The target was peroxyureidoacrylate/ureidoacrylate amidohydrolase RutB, from Pseudomonadota.

Target sequence: MKKALVIIDLINDIIDIKGKIPSCAEQVSTHHIIHNANIAIQWAKENNIPCIFVKVGFQSSYLELPHQSPMFGKAQQYRALELGQWGTEFHPDLMVNKDDMVITKPRVNPFYNTALDSVLRANAITDVYFCGVSTCWAIQSAVRDAHDRDYCVHIISDACTSATEQEHQRSLAMLSRIATLHQAKTLDT

Starting minibinder sequence: GLRRVRRVVRESQALLAEHAADLPDDVVDNVRFFLDQWGAALGPDDDSGVVNRNAGFAPLFPVDDPAYVRSFLRALFRHYAEYPVFRRMDRLLD

This is the structural model for those sequences.
Amino acid sequence: MKKALVIIDLINDIIDIKGKIPSCAEQVSTHHIIHNANIAIQWAKENNIPCIFVKVGFQSSYLELPHQSPMFGKAQQYRALELGQWGTEFHPDLMVNKDDMVITKPRVNPFYNTALDSVLRANAITDVYFCGVSTCWAIQSAVRDAHDRDYCVHIISDACTSATEQEHQRSLAMLSRIATLHQAKTLDT
Amino acid sequence: GLRRVRRVVRESQALLAEHAADLPDDVVDNVRFFLDQWGAALGPDDDSGVVNRNAGFAPLFPVDDPAYVRSFLRALFRHYAEYPVFRRMDRLLD
């Protein structure tokens, strides 16, 4: 059994109140998501489990922006999710090492048009652990896609959140049918 | 509900405009950005209960949840609470 930890979209624009689209900022703070993600990252490093950090973002030209998207189409107008800017930097307290892999995704789903599947396969990964934001979007897409790729899928529930607690819990209820749910502090068990 | 949150956004915009000369430009610009985006998403000041799902923040946030919008605005105003006008805006949410 070979494991990987995938940490999704814990970037300032989404999770800091000064960000451009800080939909999860309140819930991340209230539920200590960065602290819980760091517990999971520490577990991964102690067990030689690769950590893969994922961020959604667009080049300064926004050439890859889906202009028709209700979700993304206004990102250029807001200068949201611009790579190379503070908004797409990881939260300053997140435990990211210089040699940790970082994947930039152009859409919600971290598998869509990225190297993620190639990286997991190249490392013979069988068990994928997800944390980050948001539970009802990027986590939901990642878990469903990973399940269809025949990974054993795991969600670190207390290291995930959404804009509201209700969205988070509804997503976990659906995803628990295709993934194992964990708490960060009990990952060794 | 939504009517109350629409009124808080409108009144906060008015307070911001009134005190803008006494605030740093970047604070004014940032708060105005969010208030304008919420105002556009929440729609016109009426009792319809209908939000504009394609304007402002509507596609990105659960804008038809008044508790969410109130919580967001509270976090924004409290971030800038060193300036008294934002403590006044925070009290409008009460």
């Amino acid at each position: 059994m070979k494991k990987a930890l995938v940490i999704i979209d814990l970037i300032n624009d989404i999770i800091d109140i000064k960000g451009k689209i800080p939909s999860c900022a309140e819930q991340v703070s209230t539920h200590h998501i960065i602290h819980n993600a760091n517990i999971a990252i520490q577990w991964a490093k102690e067990n030689n489990i690769p950590c893969i950090f994922v961020k959604v973002g667009f080049q300064s030209s926004y050439l890859e922006l889906p202009h028709q998207s209700p979700m993304f189409g206004k990102a250029q107008q807001y200068r949201a999710l611009e790579l190379g800017q503070w908004g797409t930097e990881f939260h300053p307290d997140l435990m990211v090492n210089k040699d940790d892999m970082v994947i930039t995704k152009p859409r919600v789903n971290p598998f869509y048009n990225t190297a993620l599947d190639s990286v997991l396969r190249a490392n013979a990964i069988t068990d994928v652990y997800f944390c980050g934001v948001s539970t009802c979007w990027a986590i939901q897409s990642a878990v469903r896609d990973a399940h269809d790729r025949d990974y054993c899928v795991h969600i670190i529930s207390d290291a995930c959140t959404s804009a509201t607690e209700q969205e988070h819990q509804r997503s976990l209820a659906m995803l628990s049918r295709i993934a194992t749910l964990h708490q960060a502090k009990t990952l060794d068990t | 509900g939504l009517r109350r949150v629409r009124r808080v956004v409108r009144e906060s915009q008015a307070l911001l405009a009134e005190h803008a000369a006494d605030l740093p430009d970047d604070v004014v610009d940032n708060v105005r950005f969010f208030l304008d985006q919420w105002g556009a998403a929440l729609g016109p000041d009426d009792d319809s209960g209908v939000v504009n799902r394609n304007a402002g923040f509507a596609p990105l946030f659960p804008v038809d949840d008044p508790a969410y919008v109130r919580s967001f605005l509270r976090a924004l105003f409290r971030h800038y609470a060193e300036y008294p006008v934002f403590r006044r805006m925070d009290r409008l949410l009460d």

All structures and binding effects described here, however plausible, were computed rather than measured.

## Candidate 1: Q37L+F61Q

In the starting binder, Q37 on helix 2 lay against target Y78 and hydrogen-bonded to it, while loop residue F61 covered target I21, P22 and S23. With Q37L+F61Q, the candidate was expected to be a weaker binder, and no reliable pose emerged. Losing either the hydrogen-bonding amide or the aromatic ring could have been responsible.

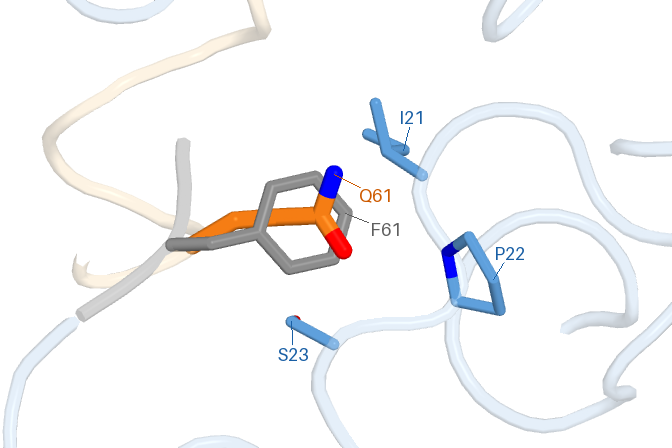
F61Q beside target I21, P22 and S23, with the old side chain in gray, the new one in orange and target residues in blue. Each close-up shows one of several predicted models, with close polar atoms joined by dashes; only those that persist from model to model count as bonds in the text.

## Candidate 2: F57S

F57S replaced a loop phenylalanine that only grazed target K20 and Y78. The result was expected to be a weaker binder and could not be placed on the target with confidence. Such light contacts did not explain the loss, although the ring may have helped shape the binder's loop.

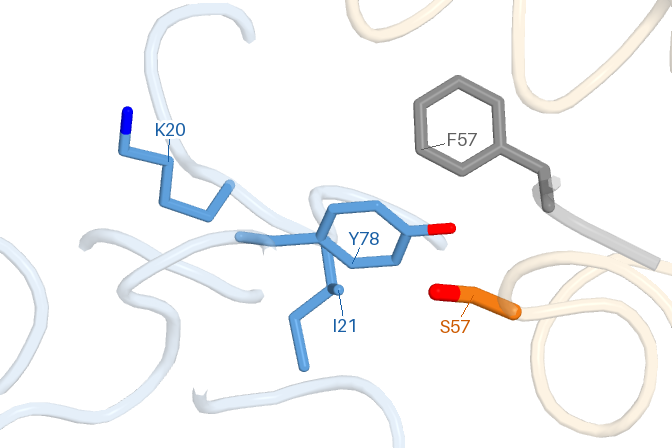
F57S with target K20, I21 and Y78.

## Candidate 3: D65H+Y68L

Binder D65, in the loop, brushed target T164, whereas Y68 on helix 3 hydrogen-bonded to the backbone of target S23 and rested on A163 and T164. D65H+Y68L was expected to be a weaker binder, and its position on the target was uncertain. Leucine's inability to form the tyrosine's hydrogen bond was a possible cause, but the two mutations could not be separated.

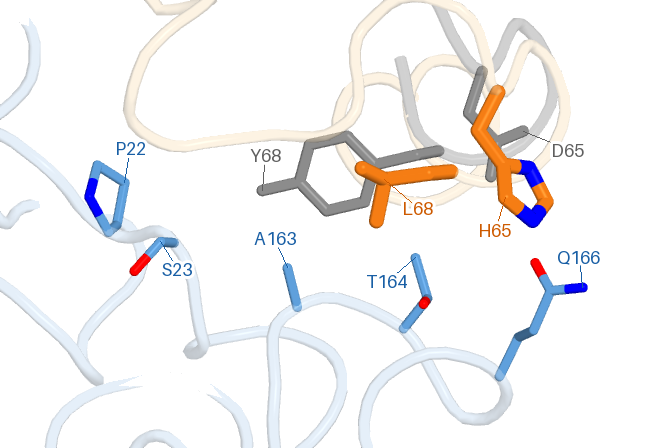
D65H+Y68L near target P22, S23, A163, T164 and Q166.

## Candidate 4: Y68H

Y68H changed only the tyrosine that bridged target S23, A163 and T164. A weaker binder was again expected, with no dependable model of the complex. Histidine is aromatic and can donate a hydrogen bond, but it was probably too short to span this site as tyrosine did.

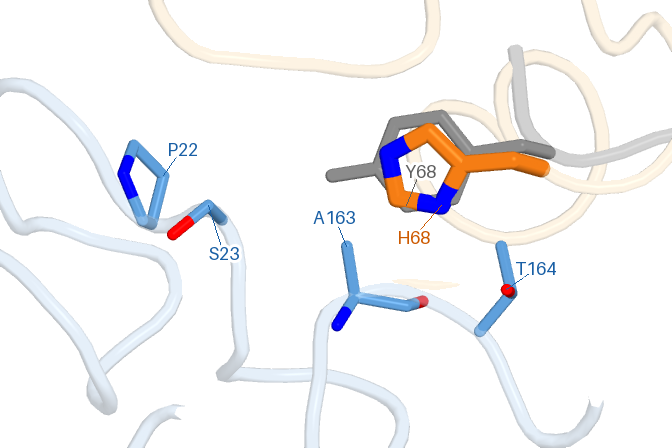
Y68H with target P22, S23, A163 and T164.

## Candidate 5: A75F

A75F enlarged an alanine on the binder's helix 3 that had touched only target I17. This candidate was expected to be a much stronger binder and became the working design. The phenylalanine kept the contact with I17 and extended to A25, E26 and S29 on a target helix. Its broad ring probably buried surface that a methyl group could not reach.

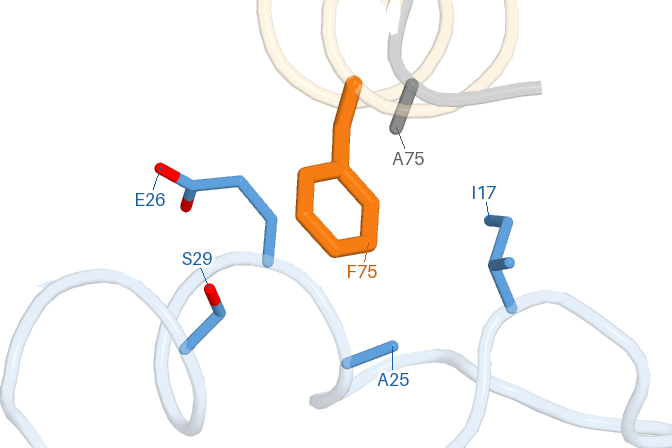
A75F against target I17, A25, E26 and S29.

## Candidate 6: L76V

The next residue on helix 3, L76, also lay against target I17, and L76V shortened it. The candidate was expected to be neither a stronger nor a weaker binder, so leucine was retained. Valine still reached I17, although binder F72 no longer did. The position appeared to tolerate a smaller hydrophobic side chain.

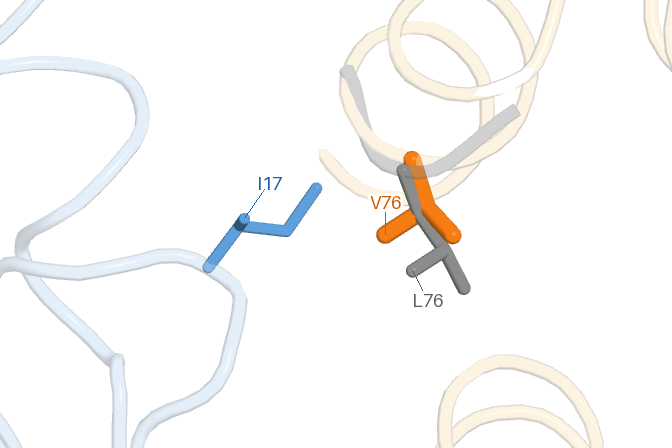
L76V beside target I17.

## Candidate 7: D65L+F75M

D65L+F75M altered both the loop aspartate at the edge of target T164 and the ring covering target I17, A25, E26 and S29. A much weaker binder was expected, and its pose was unresolved. Flexible methionine may have been a poor substitute for a flat, rigid ring, though a contribution from D65L could not be excluded.

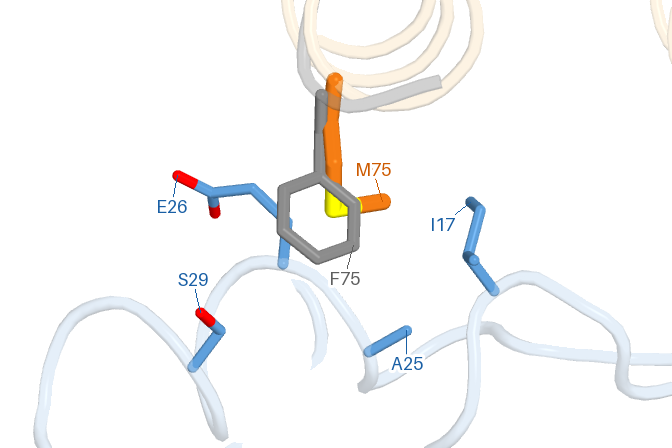
F75M with target I17, A25, E26 and S29.

## Candidate 8: N30V+F75S

Binder N30 on helix 2 leaned on target K18, while F75 spanned target I17 and the nearby helix. Carrying N30V+F75S, the design was expected to be a much weaker binder. Valine made no lasting contact, and serine only skimmed target I17 and E26. The small polar serine probably left the ring's site uncovered, and losing the K18 contact may have added to the cost.

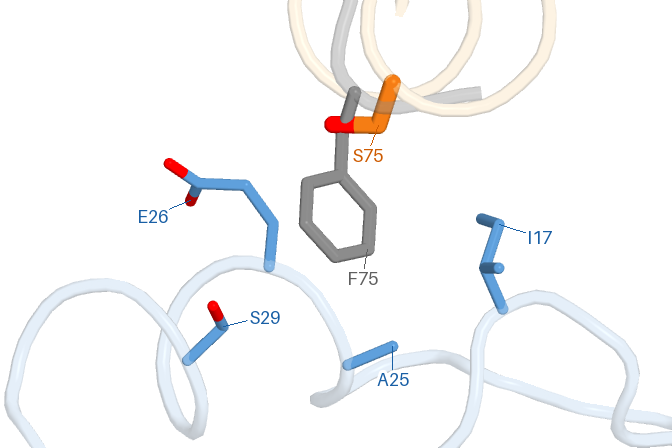
F75S near target I17, A25, E26 and S29.

## Candidate 9: F33V+P59R

F33V+P59R replaced a helix 2 ring that lay on target Y78 and a loop proline that met target P70. The pair was expected to make a weaker binder. Arginine still touched P70, but valine had no persistent partner on the target. The lost contact with Y78 offered one explanation, and a loop loosened by removing proline offered another.

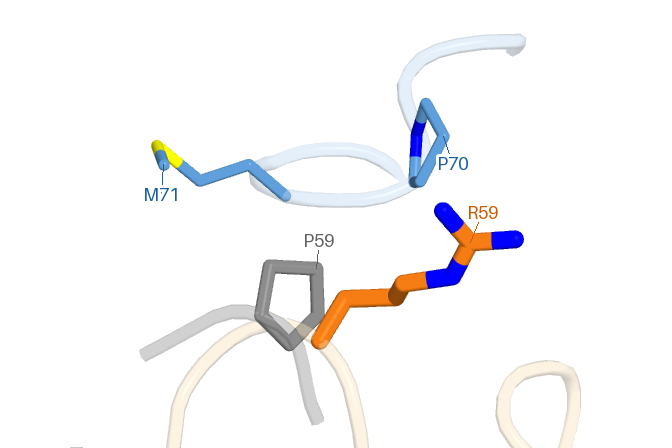
P59R beside target P70 and M71.

## Candidate 10: D65L+F72Y

Binder F72 on helix 3 sat against target I17 and P22, and D65 scarcely reached target T164. D65L+F72Y was expected to be a far weaker binder. Leucine found no stable contact, and tyrosine only grazed target I17, P22 and A25. Binder F33 also left target Y78, and F61 left I21 and P22, although binder D26 gained a salt bridge to target K18. A hydroxyl on this nonpolar patch may have displaced the binder, but F72Y was not tested alone.

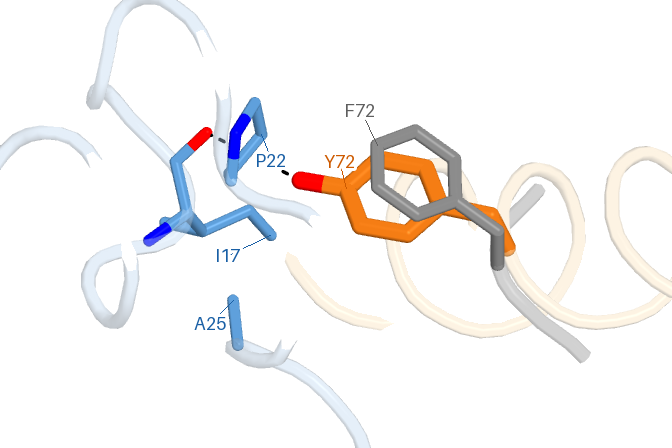
F72Y with target I17, P22 and A25.

## Candidate 11: Y68I

Y68I put a branched aliphatic residue in place of the tyrosine that bonded to the backbone of target S23 and covered A163 and T164. The expectation was a weaker binder. Isoleucine retained only T164, while binder F61 shifted from target I21 and P22 to A163, and binder P62 from A163 to T164. Together with the leucine and histidine variants, this suggested that tyrosine's length and hydroxyl helped hold the adjoining loop in register.

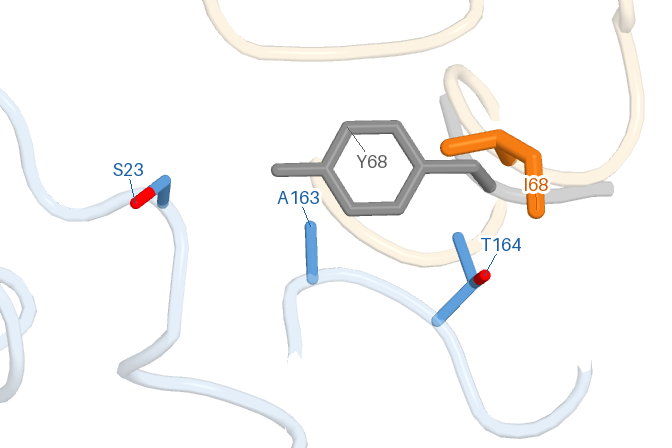
Y68I near target S23, A163 and T164.

## Candidate 12: F34N+N54W

Binder F34 on helix 2 contacted target P22, and loop residue N54 made a backbone hydrogen bond to target K74. With F34N+N54W, the candidate was expected to be a stronger binder, and both mutations joined A75F in the working design. Asparagine 34 only brushed target I17 and P22, while tryptophan settled on target P70. Packing an indole against proline may have outweighed the lost contacts, though relief of crowding at position 34 was also possible.

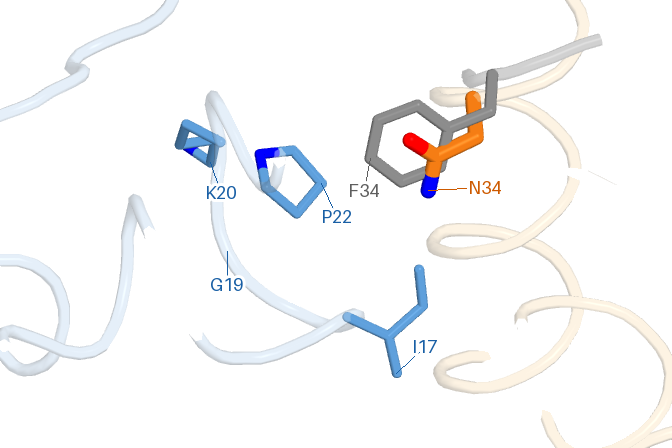
F34N with target I17, G19, K20 and P22.

## Candidate 13: W54D+P59G

W54D+P59G changed two loop residues that both rested on target P70. The candidate was expected to be about as strong a binder as the working design and was not adopted. Aspartate made a backbone hydrogen bond to target K74, and glycine hardly reached P70. The bond may have compensated for the lost packing, or that packing may have mattered little.

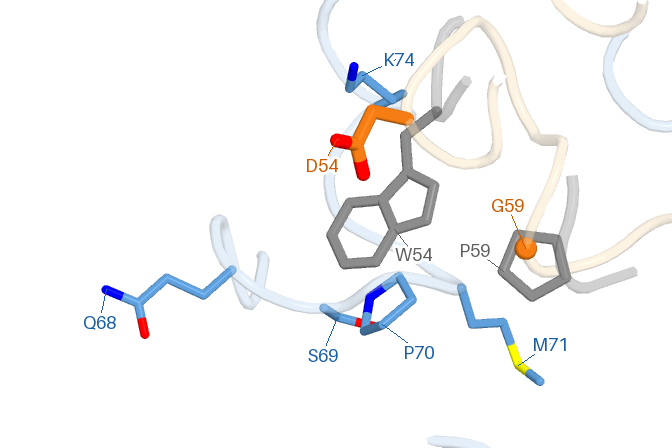
W54D+P59G beside target Q68, S69, P70, M71 and K74.

## Candidate 14: F75I

F75I exchanged the ring over target I17, A25, E26 and S29 for a smaller hydrophobic side chain. This single mutation was expected to give a much weaker binder. Isoleucine held only I17 and E26. Binder N30 also lost a hydrogen bond to the backbone of target I17, and binder L60 parted from target I21. Hydrophobicity alone thus seemed insufficient without the reach and flat shape of phenylalanine.

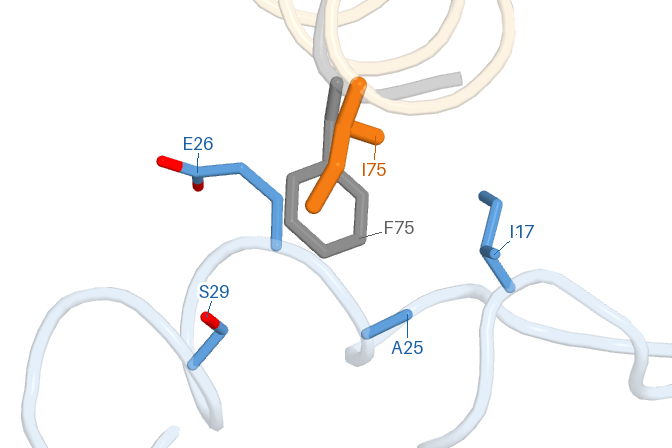
F75I against target I17, A25, E26 and S29.

## Candidate 15: L60H+P62T

In the binder's loop, L60 lay against target I21 and M71, and P62 against target A163. L60H+P62T was expected to be a weaker binder. Histidine formed no consistent contact, threonine lightly touched target E167, and binder F61 lost target I21. The more polar pair probably suited these nonpolar surfaces less well, although each mutation's share was unknown.

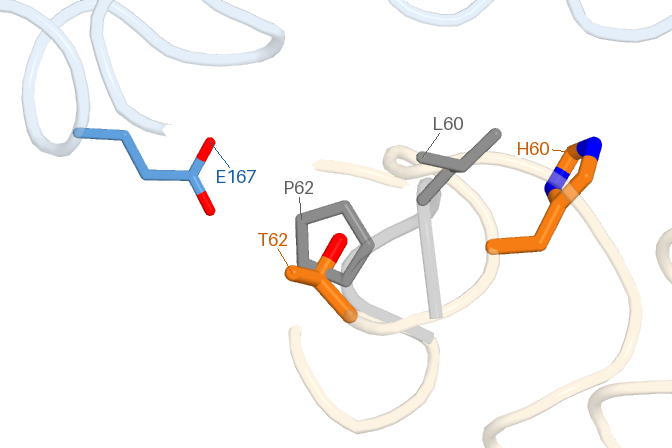
L60H+P62T near target E167, with the old binder superimposed on the new pose.

## Candidate 16: F33L+F75I

F33L+F75I removed two rings, one on target K20 and Y78 and the other on target I17, A25, E26 and S29. A far weaker binder was expected. Leucine made no sustained contact, and isoleucine missed S29. Binder N30 lost its hold on target I17 and K18, and Q37 its hydrogen bond to Y78. New contacts from binder R53 to target K20 and Y78, and from W54 to target P22, suggested a shifted pose. F75I had been costly alone and could have accounted for the decline.

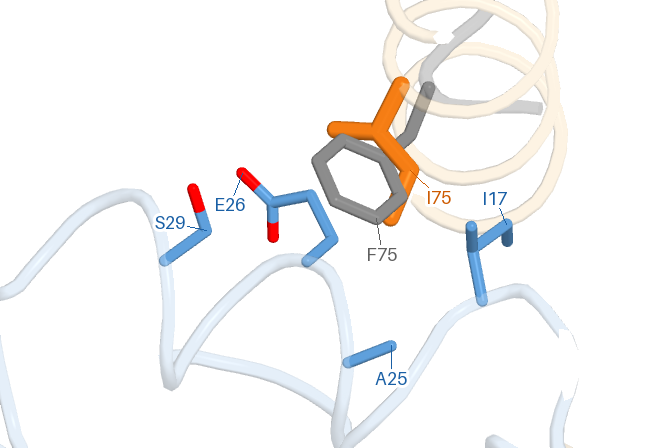
F75I with target I17, A25, E26 and S29.

## Candidate 17: F33Y+A40E

On helix 2, binder F33 rested on target K20 and Y78, whereas A40 had no regular partner. F33Y+A40E was expected to be a stronger binder, and both mutations were carried forward. Tyrosine preserved the packing and added a hydrogen bond to the backbone of K20, while binder W54 gained a backbone hydrogen bond to target K74. Because glutamate made no lasting contact, the hydroxyl seemed the likelier cause, although no candidate isolated it.

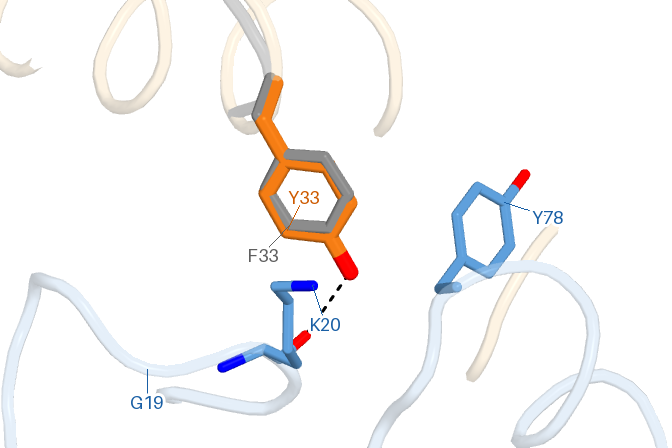
F33Y beside target G19, K20 and Y78.

## Candidate 18: Y33M+N34L

Y33M+N34L replaced the tyrosine engaging target K20 and Y78 and the asparagine skimming target I17 and P22. The candidate was expected to be a weaker binder. Methionine kept the packing but not the hydrogen bond to K20, and leucine lay on P22. The hydrogen bonds from binder Q37 to target Y78 and from W54 to K74 also disappeared, as did the contact of binder L60 with target I21. The missing hydroxyl, added bulk at position 34, or both may have unsettled the interface.

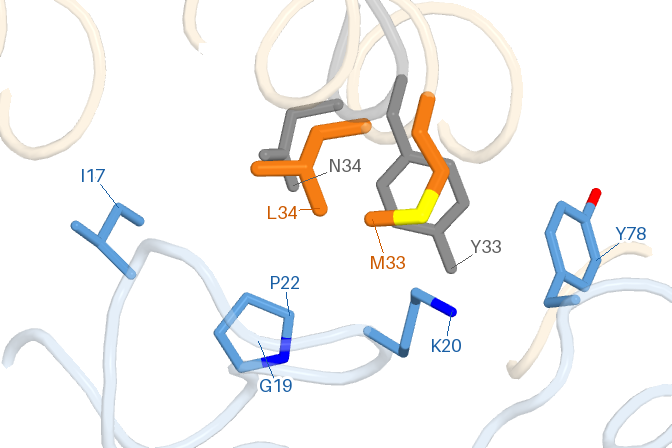
Y33M+N34L with target I17, G19, K20, P22 and Y78.

## The final design and the target's preferences

The best design overall was candidate 17, which carried F33Y+F34N+A40E+N54W+A75F and was expected to be a much stronger binder than the start. Its interface was modelled with confidence.

Final sequence: GLRRVRRVVRESQALLAEHAADLPDDVVDNVRYNLDQWGEALGPDDDSGVVNRWAGFAPLFPVDDPAYVRSFLRFLFRHYAEYPVFRRMDRLLD

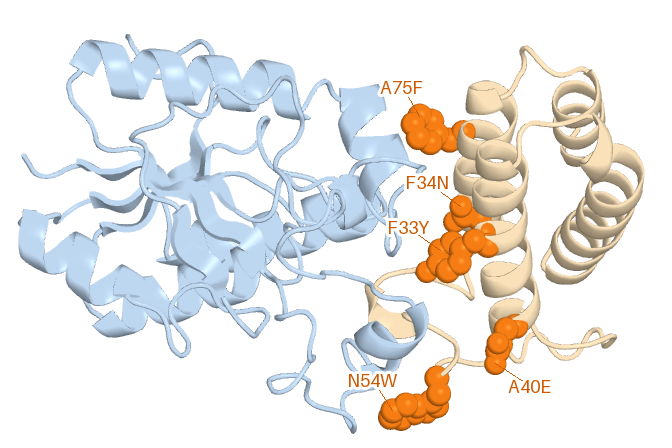
The whole final complex, with the target in pale blue, the binder in pale orange and side chains that differ from the start as orange spheres.

The predictions favored a binder that surrounded the target's I17 to S23 loop with aromatic side chains and hydrogen-bonded to its backbone. The clearest preferences, supported by single mutations, were phenylalanine at binder position 75, reaching from target I17 to A25, E26 and S29, and tyrosine at 68, bonding to target S23. Phenylalanine was also preferred to serine at 57, and in the final model it lay among target I21, K74, A75, Y78 and A80.

Paired mutations gave less certain support to tyrosine at binder position 33 for target K20 and Y78, glutamine at 37 for Y78, and nonpolar residues at 60, 61, 62 and 72 for target I17, I21, P22, M71 and A163. Binder position 34 did not need a ring, position 76 accepted valine, and positions 54 and 59 tolerated a joint change to aspartate and glycine.

The predictions disfavored small or aliphatic residues at binder position 75, shorter substitutes for Y68, and combinations that removed the ring at 33, added a hydroxyl at 72 or made positions 60 to 62 more polar.